Scientist: The target is L-rhamnose mutarotase from the Terrabacteria group, or possibly one domain of it, and the binder is an antibody Fv.

Target sequence: MQRILSRTRLRAGREHEYDQTHATIPPELAERLRGAGVANWSIWRDGQDLVHLIEVEDYRAMRRSLADDPVNAAWQDVINPLLEADDDYSGNDDGVPLVWTLEGQA

Starting binder: VH: QVQLVQSGAEVKKPGASVKVSCKASGYTFKEHAINWMRQAPGQGLEWMGWINPQVGKTKYADKFQGRVTFTLDTSISTAYMELSRLRSDDTAVYYCARLDGRMTAFDYWGQGTLVTVSS VL: DVVMTQSPLSLPVTLGQPASISCRSSQSLDFLPGVTFLHWYLQKPGQSPQLLIYKVSNRFSGVPDRFSGSGSGTDFTLKISRVEAEDVGVYYCMQNLHYPITFGQGTKLEIK

Here is the predicted structure of the unmutated complex.
């Protein structure tokens, strides 16, 4: 199980629209996320900045498998216009580098 | 041009296994999931599952779980479907098809492979 | 499983006349407003299926404009404004919003 931190950024003035749109997601999308190995996915918004905490079996594999998923693609068509840059489903990174955890201390 | 070319017809006895190949050309193989369907003589279409060439993940319809295996050889852009413990009611034409994620539909299909299971 | 029910199952049509095929799903196929995962395929005699219409109403490349699709929720219709000899075959609706992916039983269109 990996714990991944990722960032996306909203276009200016789209904060309220994003909050309303992403307050819930369609249950079919939630099922596709679980099927891709996602145990949990939390999103915080600070102004235009979105911070994602993703608990997933294999982050890169999850991103690549969902890139071709029709339900995810349809959802991204709703969300990506709110973002300054489209969310990256290439699977070519591991998110924000982890520096330290308390639980990692012996 | 996008093309899916399947292996030839097979005749099998009950209890045997069959492996059908599906060779893709004319597009980037890893960018599209391959779905497998079958069609018994005179019957409709039945979805068997898919394989995602990006990561090798599979989804099997519950009916086939434990009997079907999808595999890949990405070096030759080929997907495989293996169905084990064959029964006479597995006699069907088996199809591979490419999923287009934006259309959410199977835009190109293989020509089909007849598998006949008889004693 | 989502059951896809087509009507009629057999459709004899005179050349040049319109044809209409109904497809009903046991659950809604609407994912988002304006986004519905219902598709139509044609299987001509001796051939593999070919995509006609995706997402209710979008014609696939090369499909003549005499084919049109409509509907939402659980009720969908494929129409052919003037049937031609090349339109003979079995028409299937399909949904892929809910697993397992399911097809209708097929509607066999024949020239009478």
């Amino acid at each position: 199980m990996q714990r991944i931190l990722s960032r996306t950024r909203l276009r200016a003035g789209r904060e309220h629209e994003y909050d309303q749109t992403h307050a819930t997601i369609p249950p079919e999308l939630a099922e596709r996320l679980r099927g891709a190995g996602v145990a949990n996915w939390s999103i915080w918004r600070d102004g235009q900045d979105l911070v994602h905490l993703i608990e997933v079996e294999d982050y890169r594999a999850m991103r690549r498998s969902l890139a071709d998923d029709p339900v995810n693609a349809a959802w991204q068509d709703v969300i990506n216009p709110l973002l300054e840059a489209d969310d990256d489903y290439s699977g070519n990174d591991d998110g924000v580098p982890l520096v330290w955890t308390l639980e990692g201390q012996a | 041009q996008v093309q899916l070319v399947q292996s030839g017809a097979e005749v099998k006895k009950p209890g045997a296994s069959v492996k059908v190949s599906c060779k893709a050309s004319g597009y980037t193989f890893k960018e599209h999931a391959i779905n497998w369907m079958r069609q018994a003589p005179g019957q409709g279409l039945e979805w068997m599952g898919w394989i995602n060439p990006q990561v090798g993940k599979t989804k099997y319809a519950d009916k086939f779980q434990g009997r079907v295996t999808f595999t890949l050889d990405t070096s030759i852009s080929t997907a495989y479907m293996e169905l084990s413990r064959l029964r006479s009611d597995d006699t069907a034409v088996y199809y591979c098809a490419r999923l287009d994620g934006r259309m959410t539909a199977f835009d190109y299909w293989g020509q089909g492979t007849l598998v006949t299971v008889s004693s | 499983d989502v059951v896809m029910t087509q009507s009629p199952l057999s459709l004899p049509v005179t050349l040049g006349q319109p044809a209409s095929i109904s497809c009903r799903s046991s659950q809604s196929l609407d994912f988002l407003p304006g986004v519905t995962f219902l598709h139509w395929y044609l299987q001509k005699p001796g051939q593999s299926p070919q995509l006609l219409i995706y997402k209710v109403s979008n014609r696939f490349s090369g499909v003549p404009d005499r084919f049109s699709g409509s509907g939402s929720g659980t009720d969908f219709t494929l129409k052919i404004s003037r049937v031609e000899a090349e339109d003979v075959g079995v028409y299937y609706c399909m949904q892929n919003l809910h697993y397992p992916i399911t097809f209708g039983q097929g509607t066999k269109l024949e020239i009478k």

Where do they meet?

Colleague: At a mostly helical site that includes the target's Pro26, Glu28 and Arg32 and a stretch from Ala61 to Val78. Antibody residues carry H: or L: for heavy or light chain and are numbered sequentially along each; target residues have no prefix. Both the structures and the binding changes are computed rather than measured.

Scientist: In the first round, what are H:E31Y and L:F37M likely to do to binding?

Colleague: Likely diminish it. H:Glu31 only grazes Asp68, while L:Phe37 lies against Pro70, Val71 and Ala74. The variant cannot be placed reliably, so losing the ring's fit on that nonpolar patch is just one possible cause.

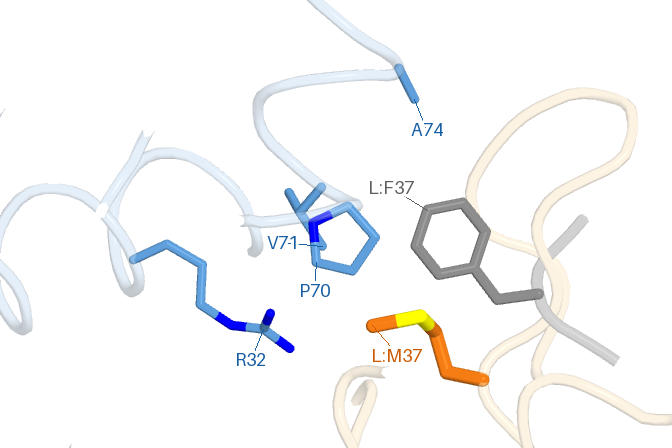
L:F37M near Arg32, Pro70, Val71 and Ala74, with the old side chain gray, the new one orange and target residues blue. Dashes in these pictures mark polar contacts in a single prediction; the discussion ignores those that don't recur across predictions.

Scientist: For H:N52L with H:Q54R, which way does binding move?

Colleague: Upward, in the prediction, so this becomes the parent sequence. H:Asn52 hydrogen-bonds to the Ser65 backbone, whereas leucine rests against Ser65 and Asp68. H:Arg54 keeps glutamine's contact with Arg64 and adds a salt bridge to Asp68. That charge pairing plausibly helps, though neither mutation is tested alone.

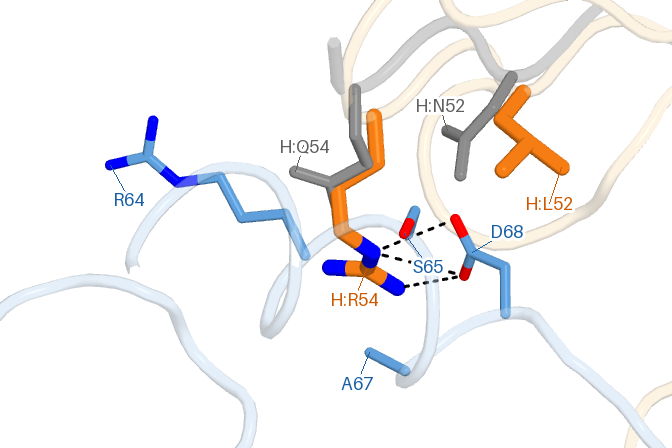
H:Q54R and H:N52L beside Arg64, Ser65, Ala67 and Asp68.

Scientist: H:V55D plus H:K57A: keep or toss?

Colleague: Toss; predicted binding worsens sharply. H:Val55 sits against Ala61, Arg64 and Ser65, and H:Lys57 hydrogen-bonds to the Gly35 backbone. Aspartate puts a charge where a nonpolar group fits, and alanine lacks lysine's amine. Either could hurt, but the variant's position is uncertain.

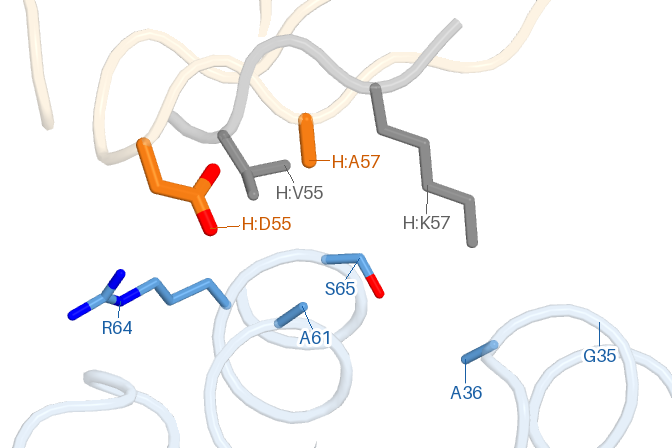
H:V55D and H:K57A with Gly35, Ala36, Ala61, Arg64 and Ser65.

Scientist: After H:V55T and L:F37I, does binding go down?

Colleague: Yes, the model has it falling a long way. Threonine adds a hydroxyl where valine meets Ala61, Arg64 and Ser65, and isoleucine replaces the flat ring over Pro70, Val71 and Ala74. Both may spoil nonpolar contacts, although no dependable structure shows how.

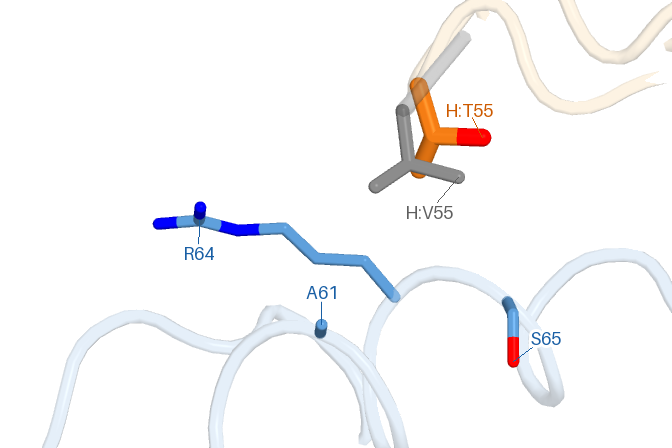
H:V55T beside Ala61, Arg64 and Ser65.

Scientist: Would H:V55D alone bind any differently from the parent sequence?

Colleague: Yes, it is predicted to bind more weakly. Aspartate forms a salt bridge with Arg64 but gives up valine's contacts with Ala61 and Ser65, and neighboring H:Arg54 stops packing against Asp68. Apparently the new charge pair does not repay the lost fit.

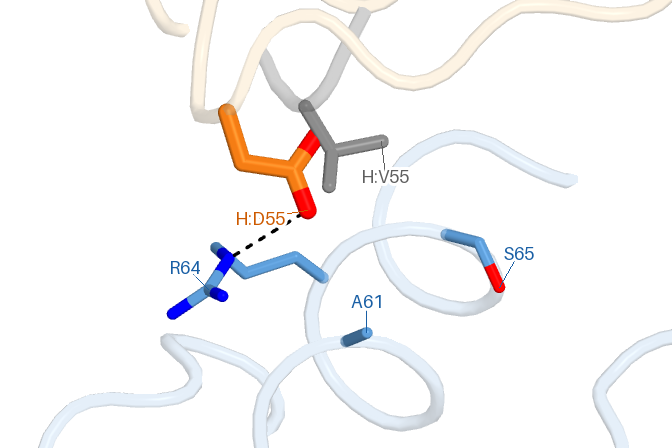
H:V55D beside Ala61, Arg64 and Ser65.

Scientist: What are H:K57S and L:N96Q likely to do to binding?

Colleague: Likely diminish it greatly. Serine is probably too short to reach the Gly35 backbone as lysine does, while glutamine lengthens a residue that only brushes Arg32. Without a trustworthy placement, the blame cannot be divided.

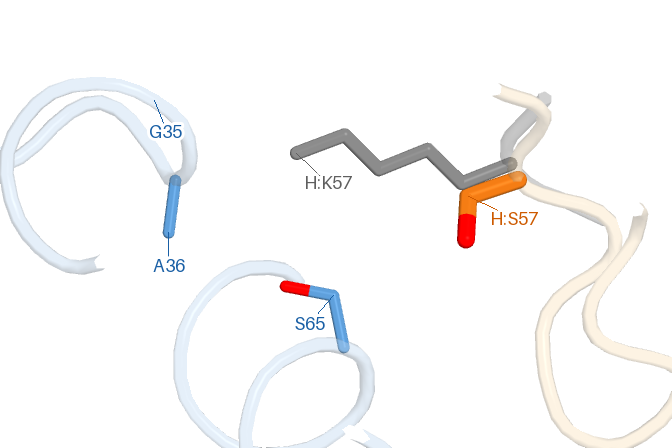
H:K57S laid onto the parent's pose, near Gly35, Ala36 and Ser65.

Scientist: For H:K57F with L:L97N, what is the direction of any change?

Colleague: Steeply downward for modelled binding. Phenylalanine cannot donate lysine's hydrogen bond to Gly35. L:Leu97 leans on Glu28 and bonds to Arg32 through its backbone, and asparagine makes that position polar. The new contacts are unresolved, and again the H:Lys57 mutation has a companion that could be responsible.

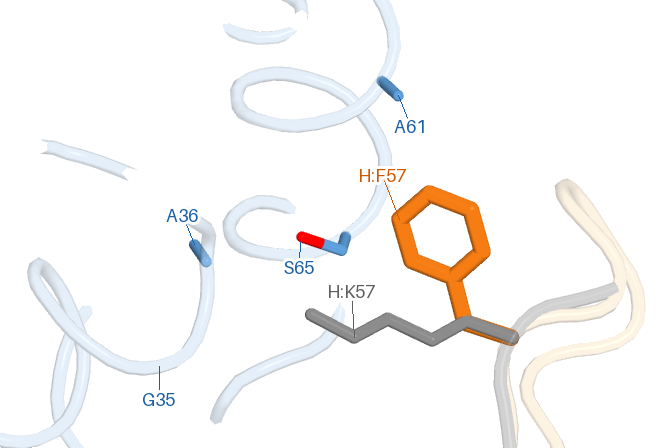
H:K57F laid onto the parent's pose, near Gly35, Ala36, Ala61 and Ser65.

Scientist: H:G101K: keep or toss, binding-wise?

Colleague: Keep; predicted binding improves greatly, and it joins the parent sequence. Glycine, in the third heavy-chain binding loop, hardly reaches Ala73. Lysine stretches along Asp68, Pro70 and Ala73 and hydrogen-bonds to the Ala67 backbone, so its long stem and polar tip seem to use vacant surface. H:Arg102 also regains a salt bridge to Asp77 present at the start, though H:Leu52 loses contact with Asp68 and L:Leu32 with Val78.

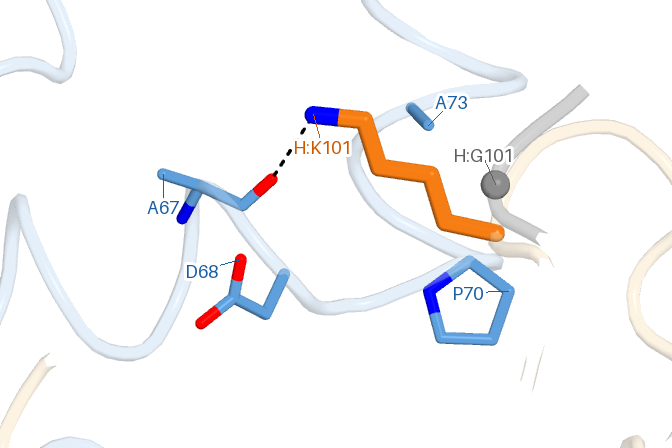
H:G101K with Ala67, Asp68, Pro70 and Ala73.

Scientist: Would L:L97Y bind any differently from that parent?

Colleague: Yes, far more weakly, by the prediction. Tyrosine retains leucine's Glu28 contact and backbone bond to Arg32, and even reaches Val71. But L:Phe31 and L:His98 both come off Glu28, and H:Lys101 off Pro70. The larger ring may push its neighbors out of place.

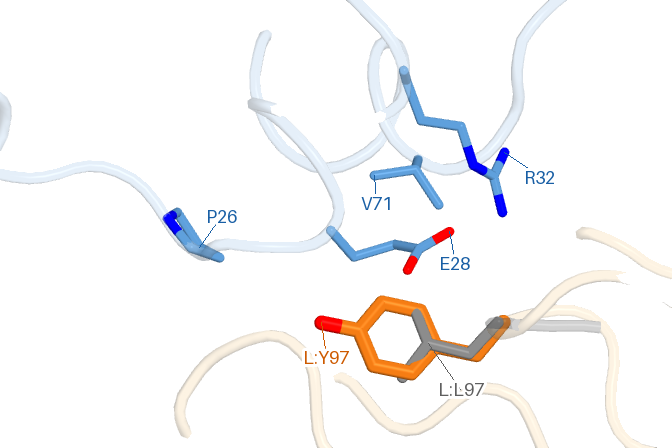
L:L97Y among Pro26, Glu28, Arg32 and Val71.

Scientist: What's the likely effect of L:L32M with L:F37Y?

Colleague: A large expected loss of binding. L:Leu32 touches Trp75, and L:Phe37 now covers Pro70 and Val71. Methionine is more flexible than leucine, and tyrosine brings a hydroxyl toward a nonpolar patch. Either might disturb the fit, but the model settles on no clear arrangement.

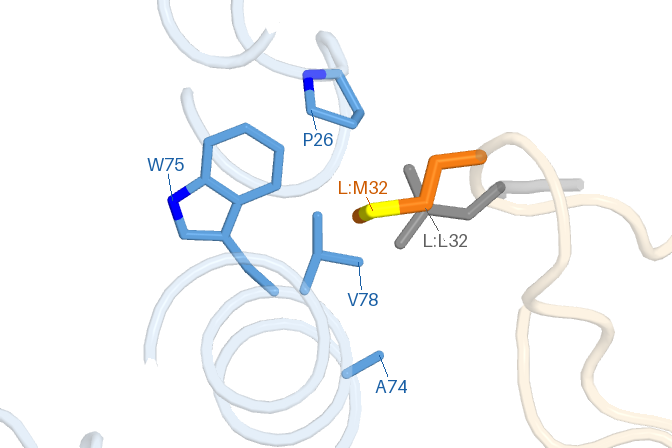
L:L32M near Pro26, Ala74, Trp75 and Val78.

Scientist: Which way does binding go with H:L99I and L:H98A?

Colleague: Sharply downward, as computed. Isoleucine meets Pro70 as leucine does. Alanine loses histidine's contact with Glu28 and only skims Arg32, although the L:Asn96 backbone gains a hydrogen bond to Arg32. Uncovering Glu28 is a plausible cost, but isoleucine's different branching could also matter.

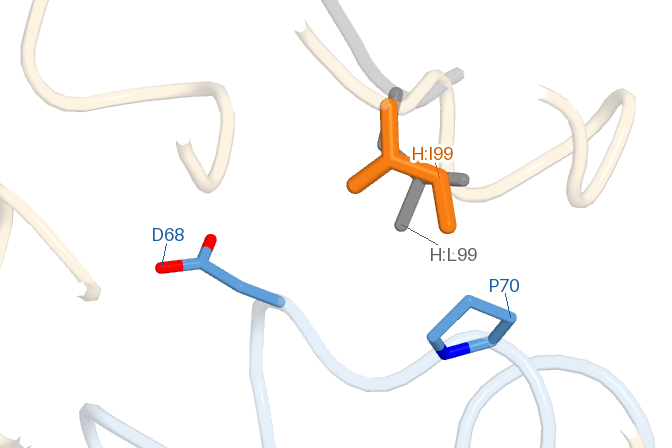
H:L99I beside Asp68 and Pro70.

Scientist: Keep or toss L:Y99K?

Colleague: Toss; modelled binding worsens. Tyrosine lies against Arg32, whereas lysine scarcely meets it. An aromatic ring suits arginine's flat charged group, and replacing it with another positive charge probably adds repulsion as well as removing contact.

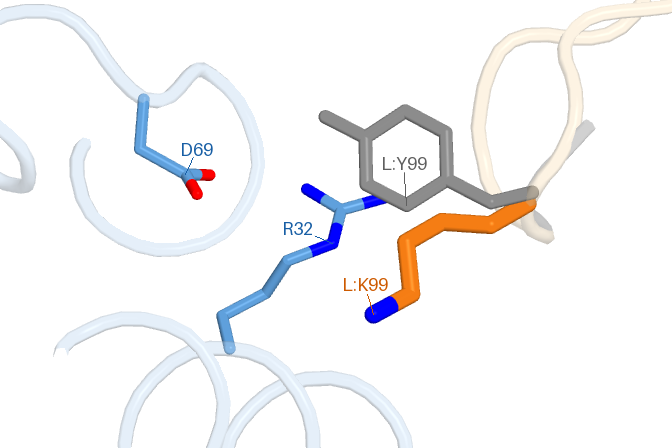
L:Y99K with Arg32 and Asp69.

Scientist: After H:H32Y and H:R102N, is binding going down?

Colleague: No, it is predicted to stay about level, and the parent sequence is retained. Neither histidine nor tyrosine at H:32 has a lasting target contact. H:Asn102 gives up arginine's salt bridge to Asp77 and merely grazes Ala73. That bridge seems dispensable, unless the tyrosine compensates indirectly.

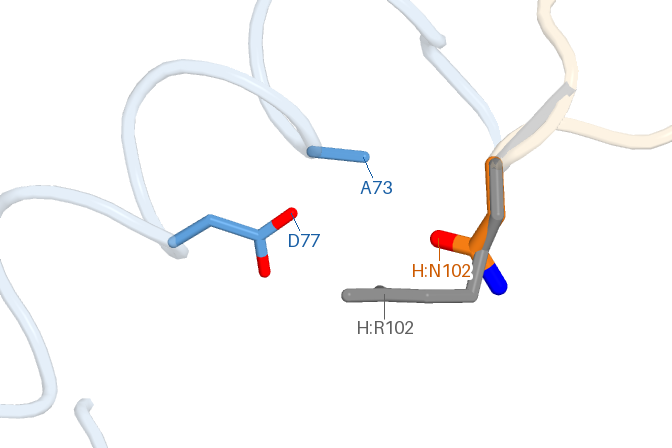
H:R102N near Ala73 and Asp77.

Scientist: Would H:V55L leave the antibody binding any differently?

Colleague: Yes, more weakly in the model. Leucine holds on to Arg64 and Ser65 but loses Ala61, and H:Arg54 no longer nestles against Asp68. Since aspartate also falls short alone, this spot appears to want valine's compact, branched shape along with its nonpolar character.

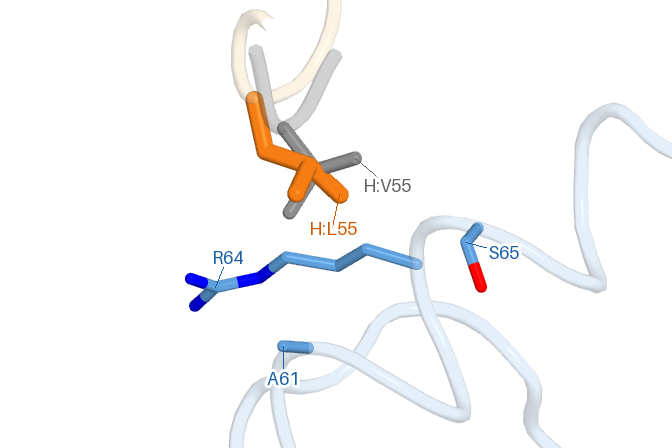
H:V55L beside Ala61, Arg64 and Ser65.

Scientist: What are H:K101R and L:F31W likely to do to binding?

Colleague: Likely diminish it severely. L:Phe31 is surrounded by Pro26, Glu28, Leu29, Val71, Ala74 and Trp75, where tryptophan may be too large. Arginine preserves the charge of H:Lys101, but its broader tip might not reproduce the bond to Ala67. Both ideas are tentative, since the variant has no reliable pose.

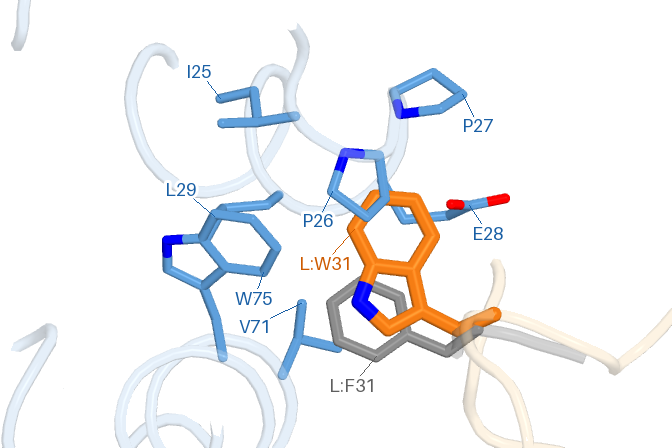
L:F31W laid onto the parent's pose, among Pro26, Glu28, Leu29, Val71 and Trp75.

Scientist: For H:R54D with H:R102K, which direction does binding take?

Colleague: Downward; predicted binding deteriorates. H:Lys102 preserves the Asp77 salt bridge. H:Asp54 still touches Arg64 but loses Ala67 and the bridge to Asp68, while H:Val55 slips off Ala61 and Ser65, and H:Lys101 off Pro70. A negative charge near Asp68 is a reasonable suspect, though this round does not isolate it.

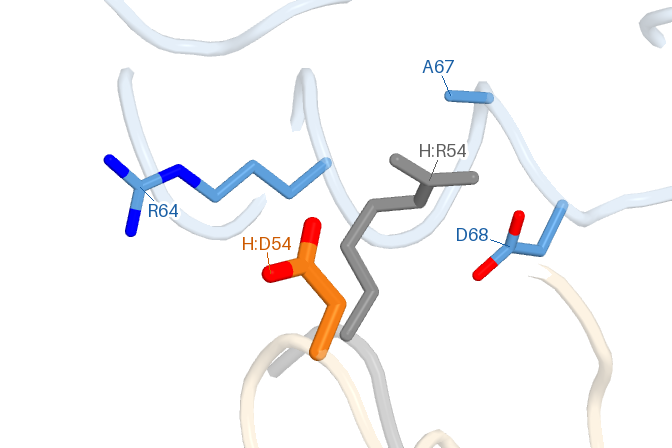
H:R54D with Arg64, Ala67 and Asp68.

Scientist: H:L99V plus H:T104A: keep or toss?

Colleague: Keep; computed binding improves, and both enter the parent sequence. Leucine and threonine each press against Pro70. Afterward alanine still does, valine only brushes it, and the L:Asn96 backbone gains a hydrogen bond to Arg32. Smaller side chains may let the surfaces settle together. That bond also appears with H:L99I and L:H98A, so it cannot guarantee a gain.

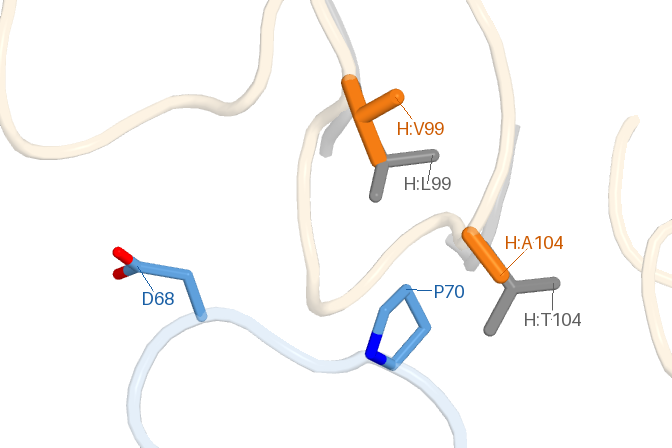
H:L99V and H:T104A beside Asp68 and Pro70.

Scientist: Would H:A104M bind any differently from this parent?

Colleague: Yes, it is expected to bind much more weakly. Methionine keeps alanine's Pro70 contact and extends to Ala74, which L:Leu32 now touches too, but L:Phe31 loses Trp75. The added bulk seems to shift the light chain out of its fit.

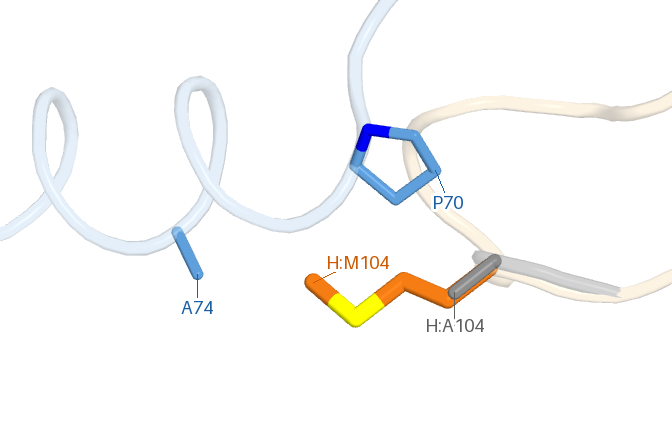
H:A104M with Pro70 and Ala74.

Scientist: Which design ranks best overall?

Colleague: The one carrying H:N52L, H:Q54R, H:L99V, H:G101K and H:T104A. Its predicted binding is far better than the starting binder's, and its interface is modelled with confidence.

Its sequence: VH: QVQLVQSGAEVKKPGASVKVSCKASGYTFKEHAINWMRQAPGQGLEWMGWILPRVGKTKYADKFQGRVTFTLDTSISTAYMELSRLRSDDTAVYYCARVDKRMAAFDYWGQGTLVTVSS VL: DVVMTQSPLSLPVTLGQPASISCRSSQSLDFLPGVTFLHWYLQKPGQSPQLLIYKVSNRFSGVPDRFSGSGSGTDFTLKISRVEAEDVGVYYCMQNLHYPITFGQGTKLEIK

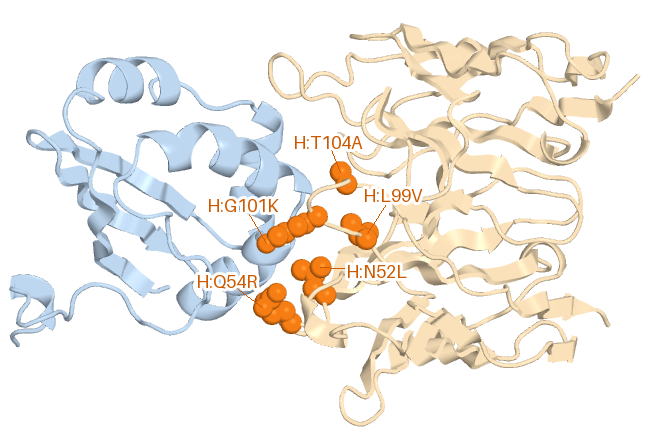
The whole final complex, with the target pale blue, the binder pale orange and side chains that differ from the start as orange spheres.

Scientist: So what does this target want from a binder?

Colleague: The predictions favor long, positive side chains around Ala67 and Asp68: lysine at H:101, the clearest single gain, and arginine at H:54, paired with leucine at H:52. They favor compact nonpolar residues nearby, with valine at H:55 against Ala61, Arg64 and Ser65, and H:Val99 together with H:Ala104 beside Pro70.

On the light chain, they favor L:Phe31 in its largely nonpolar pocket, L:Leu97 on Glu28 and aromatic L:Tyr99 on Arg32. L:Leu32, L:Phe37, L:His98 and the hydrogen bond from H:Lys57 also look worth preserving, though for these, as for L:Phe31, the evidence comes from paired mutations. The salt bridge to Asp77 appears optional.

They disfavor extra bulk at H:55, H:104 and L:97, negative charge at H:55 and probably H:54, and lysine facing Arg32. At this site, a new contact often fails to pay for disturbing those around it.